The target was a DUF7344 domain-containing protein from Halogeometricum.

Target sequence: MAKIRPRLDLDDVCSALRSERRRRTVRLLANRSGATTRAELARTLAEEDPEGATSEAVELSLYHVHLPKLVDLNAVRHDADAGTVAITETGRRIHQYLDEADRTGCE

Starting nanobody, numbered sequentially: EVQLVESGGGVVQPGGSLRLSCVASRIDVSKVFMAWYRQTPGNQRDWLATISSSGVTLYADSVKGRFTVSRDNAKNTVYLQMNSLRPEDTALYYCRDENNNYWGQGTLVTVSS

Backbone model:
């Protein structure tokens, strides 16, 4: 096993963030100092959704598809019972990579 | 107390169909997200399908096009119609109230030639 470094695995980050919805989720959460609800996150994402998805449809996809992938990266914490989501320190690092110029070559 | 009771499981040949029912008590299935999961021994429960309070549905890729979740509010019942069944669909099937984290006891589906 290679030496473990305090850096993100770029391939895993790029794979998880191919989804625009997951990228928008990370950005929204990074602009907060604390947790938000899954319902509020879904409502915000739905307002900007280019295909006009309802906030309920967005919340369903967050719960079953998108948040699990972000949790696997340790990018977010999701308390499914309380319905709350918060960004982690790892998630803030991922957001910084998203904001840096010319990161479009994500493999 | 909330109870979710699954039924409709059984033995079926590959290519066959089954309809599972989940009858709820002390919750209103039209007010919560209701979901179906399945589990094989030694594995985690796999999410299959969800129907939202407003009737929006979402399916796992492994069952999309073969399984349909639906709801009858008058009977306070959620259904899973399973078509084109395969041996790998053999599992214990659970319904779940996603909002309140209640599970049924499960109904067994066996698909064998």
């Amino acid at each position: 096993m290679a030496k473990i470094r305090p850096r993100l695995d770029l391939d895993d980050v790029c794979s998880a963030l191919r989804s625009e919805r997951r990228r928008r989720t990370v950005r929204l959460l990074a602009n907060r100092s604390g947790a938000t609800t899954r319902a509020e996150l879904a409502r915000t994402l739905a307002e900007e959704d280019p295909e006009g998805a309802t906030s309920e449809a967005v919340e369903l996809s967050l719960y079953h598809v998108h948040l699990p992938k972000l949790v696997d990266l340790n990018a977010v914490r999701h308390d499914a019972d309380a319905g709350t989501v918060a960004i982690t320190e790892t998630g803030r690092r991922i957001h910084q990579y998203l904001d840096e110029a010319d990161r479009t070559g994500c493999e | 107390e909330v109870q979710l009771v699954e039924s409709g499981g059984g033995v079926v040949q590959p290519g066959g169909s089954l309809r599972l029912s989940c009858v709820a008590s002390r919750i209103d299935v039209s007010k919560v997200f209701m979901a179906w999961y399945r589990q094989t021994p030694g594995n985690q429960r796999d999410w299959l399908a969800t129907i939202s309070s407003s009737g929006v549905t979402l399916y796992a890729d492994s069952v999309k096009g073969r399984f349909t979740v639906s709801r009858d509010n008058a009977k306070n019942t959620v259904y899973l119609q399973m078509n084109s069944l395969r041996p790998e669909d053999t599992a214990l099937y659970y319904c779940r109230d996603e909002n309140n984290n209640y599970w049924g006891q499960g109904t067994l589906v066996t698909v064998s030639s």

All structures and binding effects described here were computed rather than measured.

## Trial 1: E98L

In the E98L variant, binding was predicted to be stronger than in the starting design. The binder's Glu98, in CDR3, had hydrogen-bonded to the target's Tyr63 and packed against it. Leucine gave up the hydrogen bond but kept the packing, which suggested that a nonpolar neighbour suited the aromatic ring better than a carboxylate did. The change was carried forward.

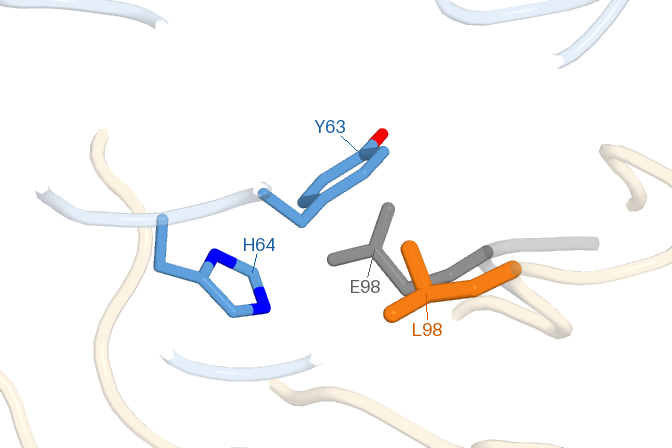
E98L beside the target's Tyr63 and His64, with the old side chain in gray, the new one in orange and target residues in blue. These views use one predicted model apiece and draw its polar contacts as dashes; only those that persist from model to model count as bonds in the text.

## Trial 2: S52G

With S52G made, binding was likely to be far better. Ser52, in the binder's CDR2, had rested against the target's Leu60 in the best design so far, whereas glycine only grazed Leu60 and Glu56. Next door, the binder's Ser53 gained a backbone hydrogen bond to that glutamate. Removing the side chain probably let the loop settle more favourably against the target helix. Gly52 was kept.

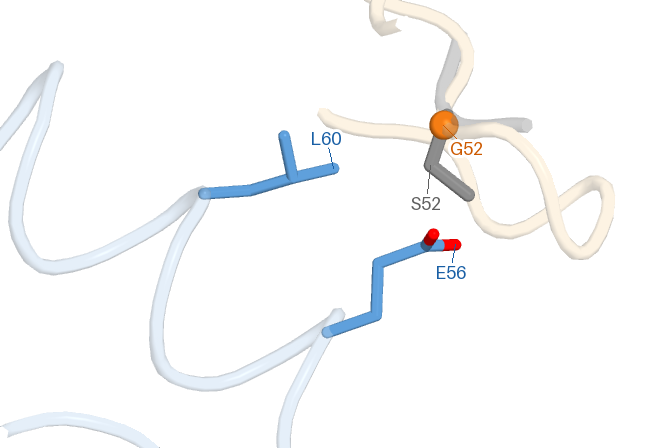
S52G with the target's Glu56 and Leu60.

## Trial 3: S54D

With S54D, the predicted affinity fell sharply. The binder's Ser54, also in CDR2, had hydrogen-bonded to the target's Glu56 through both backbone and side chain. The variant could not be placed reliably on the target, but replacing a hydroxyl donor with a negative charge beside a glutamate would be expected to cause repulsion. Serine stayed.

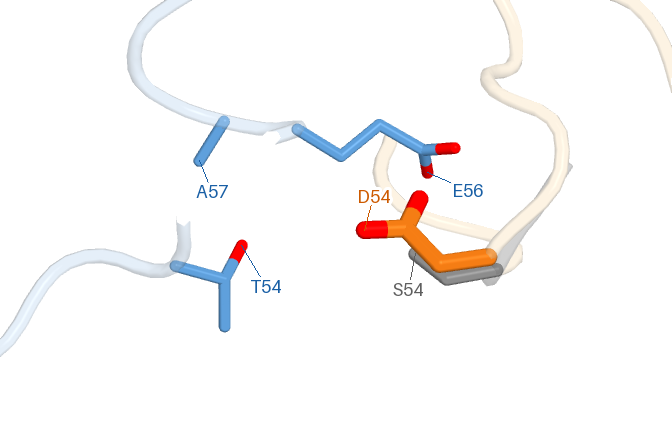
S54D laid onto the earlier design's pose, with the target's Thr54, Glu56 and Ala57.

## Trial 4: L58I

In the L58I variant, modelled binding was about as strong as in the best design so far. The binder's Leu58, in CDR2, had packed against the target's Leu60 and His64. Isoleucine held on to Leu60 and touched Ser61 instead of His64. Either hydrophobic shape apparently covered this stretch of helix adequately, and leucine was retained.

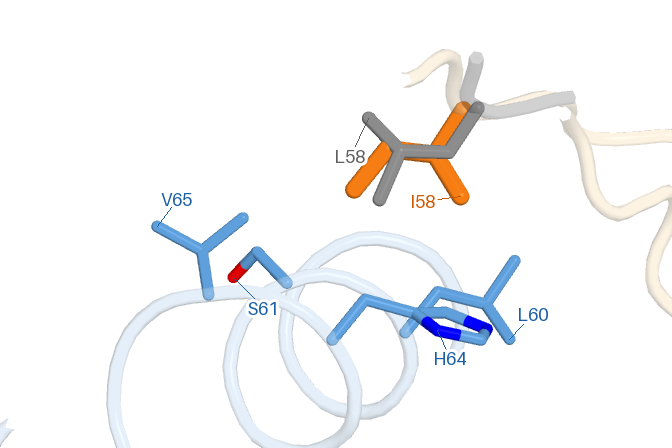
L58I with the target's Leu60, Ser61, His64 and Val65.

## Trial 5: V56I

Making V56I was expected to give poorer binding. The binder's Val56, in CDR2, had lain against the target's Glu56, Ala57 and Leu60. Isoleucine kept Ala57 and reached the loop residue Thr54, but lost touch with Glu56 and Leu60. In this design, the longer side chain seemed to trade useful helix packing for a peripheral contact. The change was dropped.

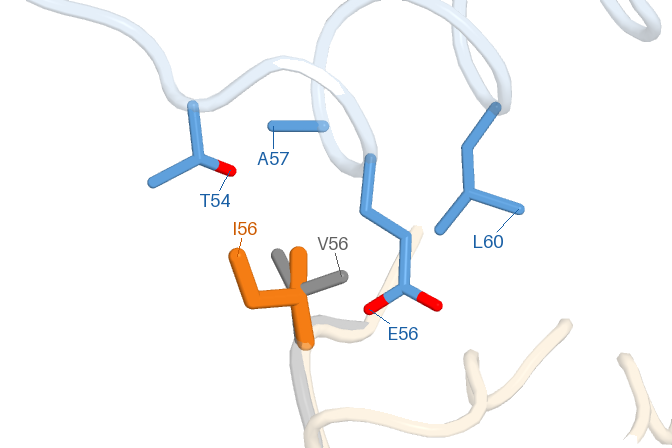
V56I with the target's Thr54, Glu56, Ala57 and Leu60.

## Trial 6: T50D

With T50D, the computed affinity dropped steeply. The binder's Thr50, in CDR2, had both packed on the target's Leu60 and hydrogen-bonded to His64. No trustworthy arrangement emerged for the variant. Aspartate can accept a hydrogen bond, but it lacks threonine's methyl group, and burying its charge beside a leucine was probably costly. Threonine remained.

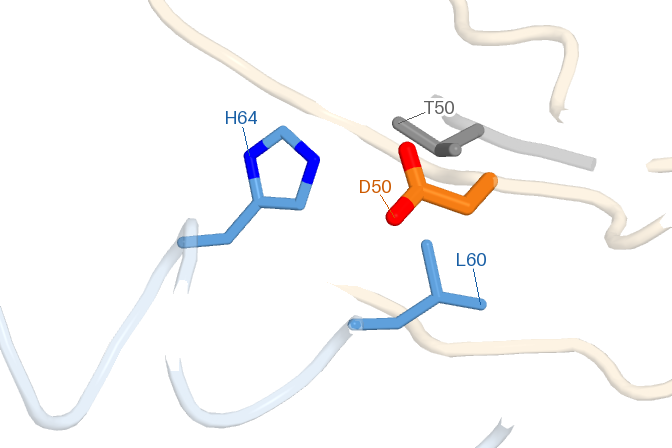
T50D with the target's Leu60 and His64.

## Trial 7: T50L

In the T50L variant, binding was predicted to be much weaker than in the best design so far, and the position of the binder was uncertain. Leucine might have suited the target's Leu60, but it was bulkier than threonine and had no hydroxyl to offer His64. The change was discarded.

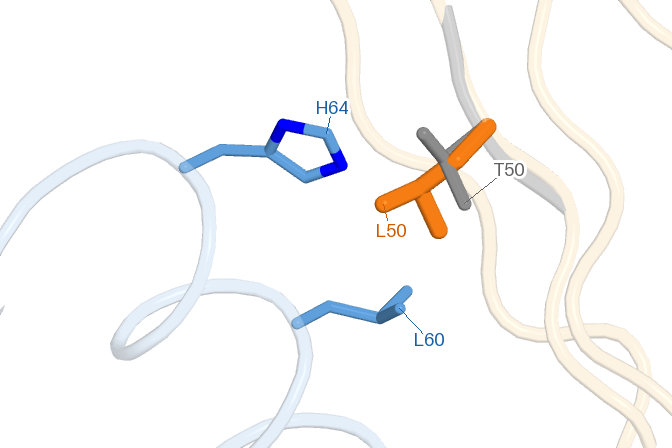
T50L laid onto the earlier design's pose, with the target's Leu60 and His64.

## Trial 8: N101R

If N101R was made, binding was likely to be comparable. The binder's Asn101, in CDR3, had hydrogen-bonded to the target's Asp81, outside the main helical patch. Arginine packed against that aspartate and formed a salt bridge with it. The charge pair may have added little because water competes well for charges at the edge of an interface. Asparagine was left in place.

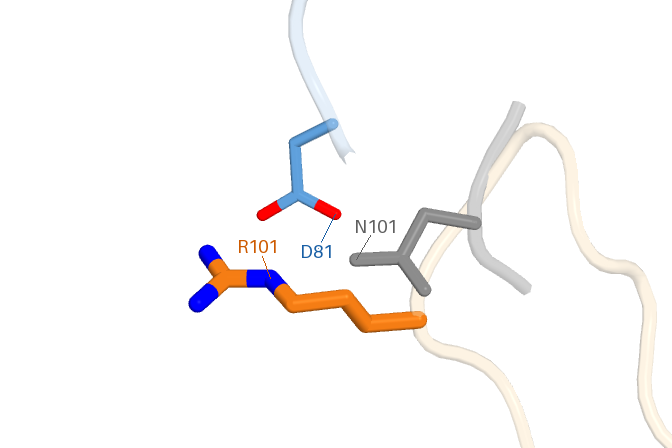
N101R with the target's Asp81.

## Trial 9: T50M

With T50M, the predicted affinity fell a long way, and the model found no convincing way to seat the binder. Methionine is flexible, but it is also long and a poor substitute for the hydroxyl that had engaged the target's His64. Flexibility apparently could not compensate, and Thr50 stayed.

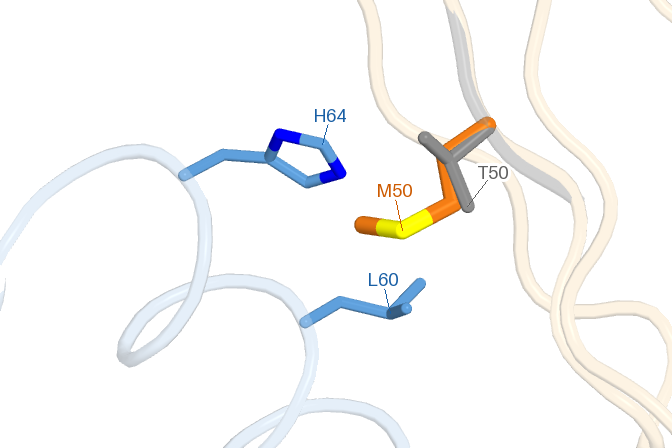
T50M laid onto the earlier design's pose, with the target's Leu60 and His64.

## Trial 10: V56D

In the V56D variant, computed binding was far weaker than in the best design so far. The aspartate hydrogen-bonded to the target's Thr54, and it packed against the target's Glu56 and made a backbone hydrogen bond to it. However, it lost valine's contacts with Ala57 and Leu60 and brought a negative charge close to that glutamate. Repulsion and lost packing probably outweighed the new bonds, so valine was kept.

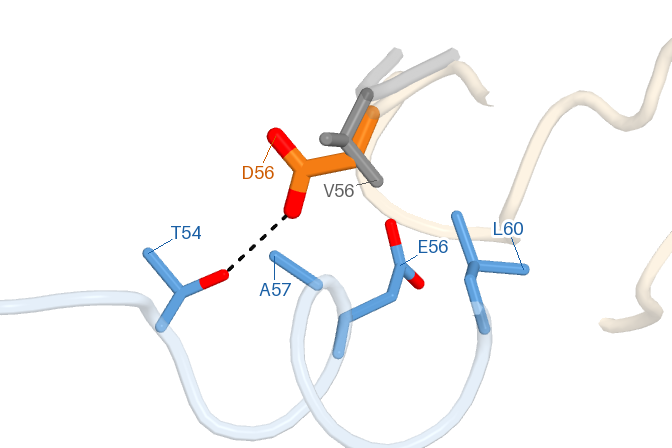
V56D with the target's Thr54, Glu56, Ala57 and Leu60.

## Trial 11: T50I

Making T50I was expected to leave binding much poorer, and the bound geometry was again unresolved. Isoleucine branches as threonine does, but carries an ethyl group in place of the hydroxyl. Together with the other replacements here, this suggested that the site between the target's Leu60 and His64 needed something small, uncharged and able to hydrogen-bond. Threonine was retained.

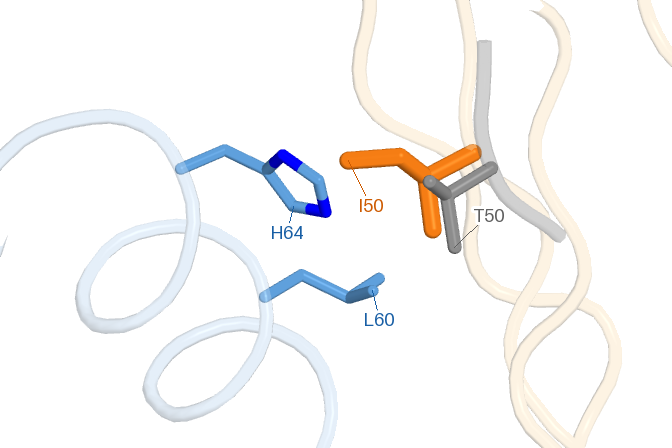
T50I with the target's Leu60 and His64.

## Trial 12: F33H

With F33H, the predicted affinity rose. The binder's Phe33, in CDR1, had packed against the target's Glu56, Glu59 and Leu60, and histidine kept Glu56 and Leu60. Elsewhere, the binder's framework residue Trp47 gained contact with the target's Val65, while the binder's Leu98 shifted from Tyr63 to His64. A smaller, more polar ring may have suited the acidic surroundings and allowed the binder to reseat slightly. His33 was carried forward.

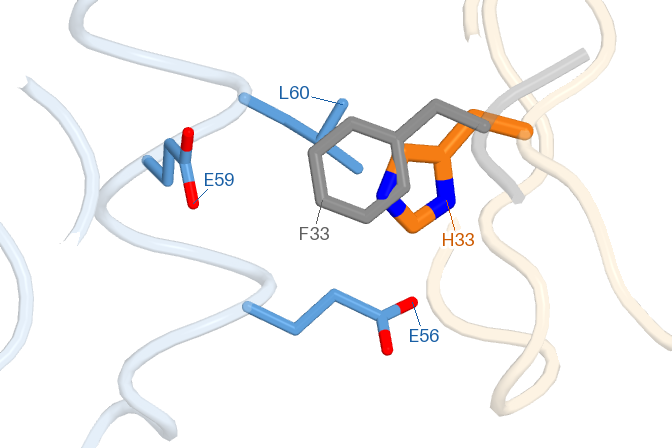
F33H with the target's Glu56, Glu59 and Leu60.

## Trial 13: G52H

In the G52H variant, modelled binding was far weaker than in the best design so far. Histidine packed against the target's Glu56 and Leu60, which glycine had only brushed, but the binder's His33 lost both of those contacts. The binder's Trp47 also left Val65, although its Leu98 regained Tyr63. The new ring seemed to crowd out its neighbour, consistent with the earlier predicted benefit of removing serine here. Glycine stayed.

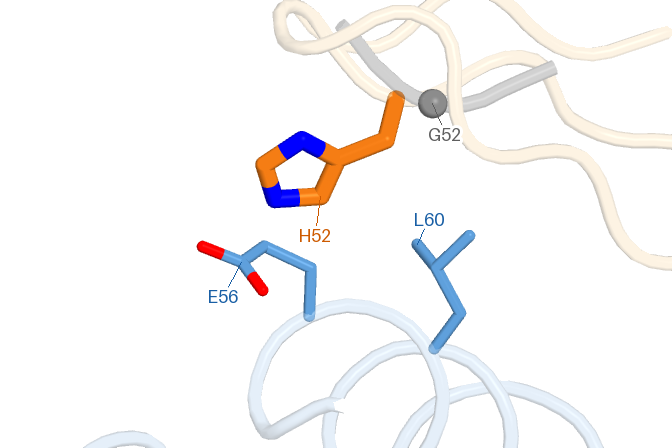
G52H with the target's Glu56 and Leu60.

## Trial 14: L58D

If L58D was made, binding was likely to be far poorer. The binder's Leu58 had by now been covering the target's Leu60, Ser61 and His64, and the variant had no dependable fit. Since isoleucine had been tolerated, the likely problem was exchanging hydrophobic bulk for a short, charged group. The change was dropped.

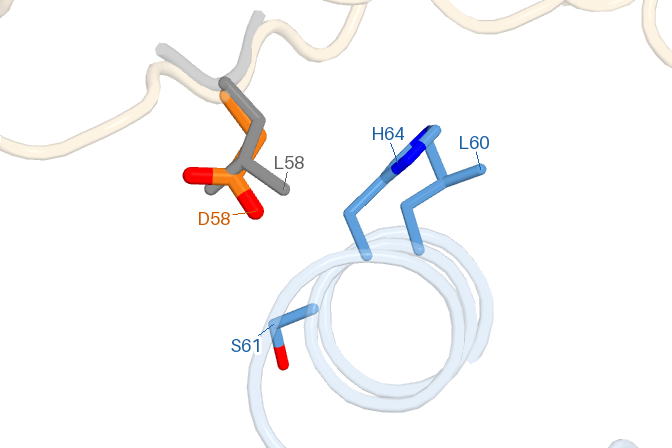
L58D with the target's Leu60, Ser61 and His64.

## Trial 15: L98V

With L98V, the computed affinity stayed about where it was. The binder's Leu98 had packed on the target's His64, whereas valine packed on Tyr63, and the binder's His33 picked up a hydrogen bond to the target's Glu56. A nonpolar side chain against either ring appeared to be enough. Leucine was kept.

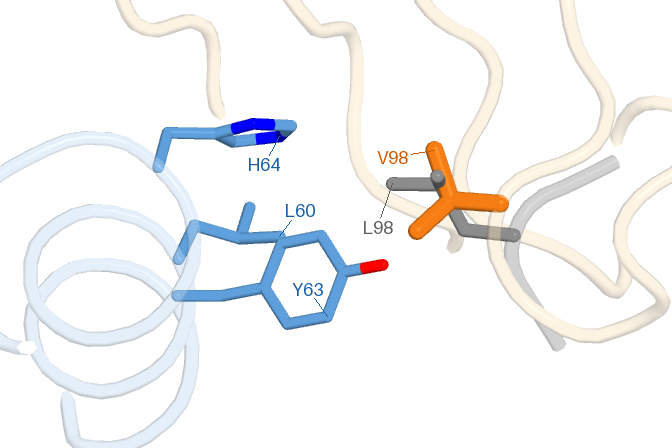
L98V with the target's Leu60, Tyr63 and His64.

## Trial 16: V56I

In the V56I variant, now made with His33 present, predicted binding was about as strong as in the best design so far. Isoleucine preserved valine's contacts with the target's Glu56 and Ala57 and added Leu60, while the binder's His33 gained a hydrogen bond to that glutamate. Unlike in trial 5, the isoleucine stayed on the helix, which may explain why it carried no penalty this time. Valine remained.

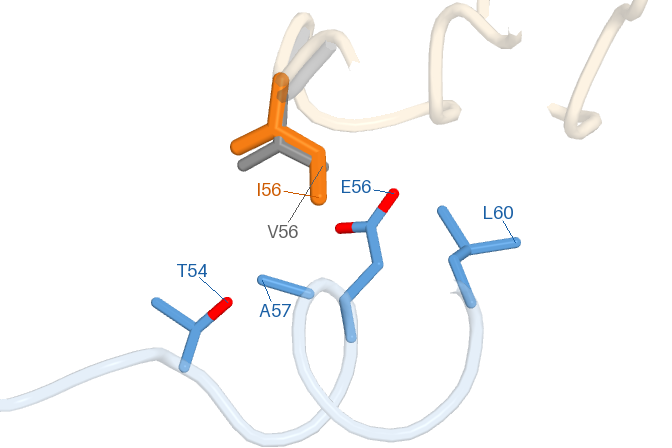
V56I with the target's Thr54, Glu56, Ala57 and Leu60.

## The final design

The best design overall combined E98L, S52G and F33H. It was predicted to bind far better than the starting nanobody, with a confidently modelled interface.

Final sequence: EVQLVESGGGVVQPGGSLRLSCVASRIDVSKVHMAWYRQTPGNQRDWLATIGSSGVTLYADSVKGRFTVSRDNAKNTVYLQMNSLRPEDTALYYCRDLNNNYWGQGTLVTVSS

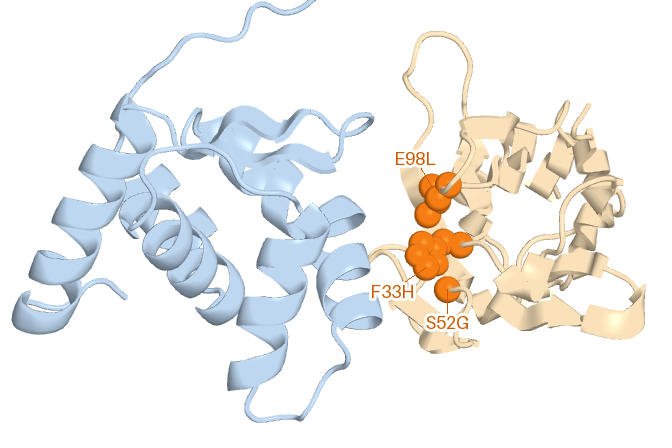
The whole final complex, with the target in pale blue, the binder in pale orange and the side chains that differ from the start as orange spheres.

## What this target wants

The predictions favoured a binder that covered the target's helical surface from Glu56 to Val65, largely with CDR2. The target's Glu56 was served by uncharged hydrogen-bond donors, the binder's Ser53 and Ser54. The target's Leu60 was surrounded by the binder's His33, Thr50 and Leu58. At the other end, the binder's Thr50 and Trp47 hydrogen-bonded to His64, Trp47 also packed on His64 and Val65, and the binder's Arg96 hydrogen-bonded to Tyr63. Trp47, Ser53 and Arg96 were never varied, so their importance was inferred only from contacts.

On the binder, the models preferred threonine at 50, glycine at 52, serine at 54 and histidine over phenylalanine at 33. Positions 56, 58 and 98 favoured aliphatic side chains: valine most dependably at 56, leucine or isoleucine at 58, and leucine or valine at 98. The predictions argued against extra bulk at 50 or 52, and against aspartate at 50, 54, 56 or 58, where it would face either the target's Glu56 or a surface better suited to nonpolar packing. A peripheral salt bridge from position 101 brought no clear predicted gain.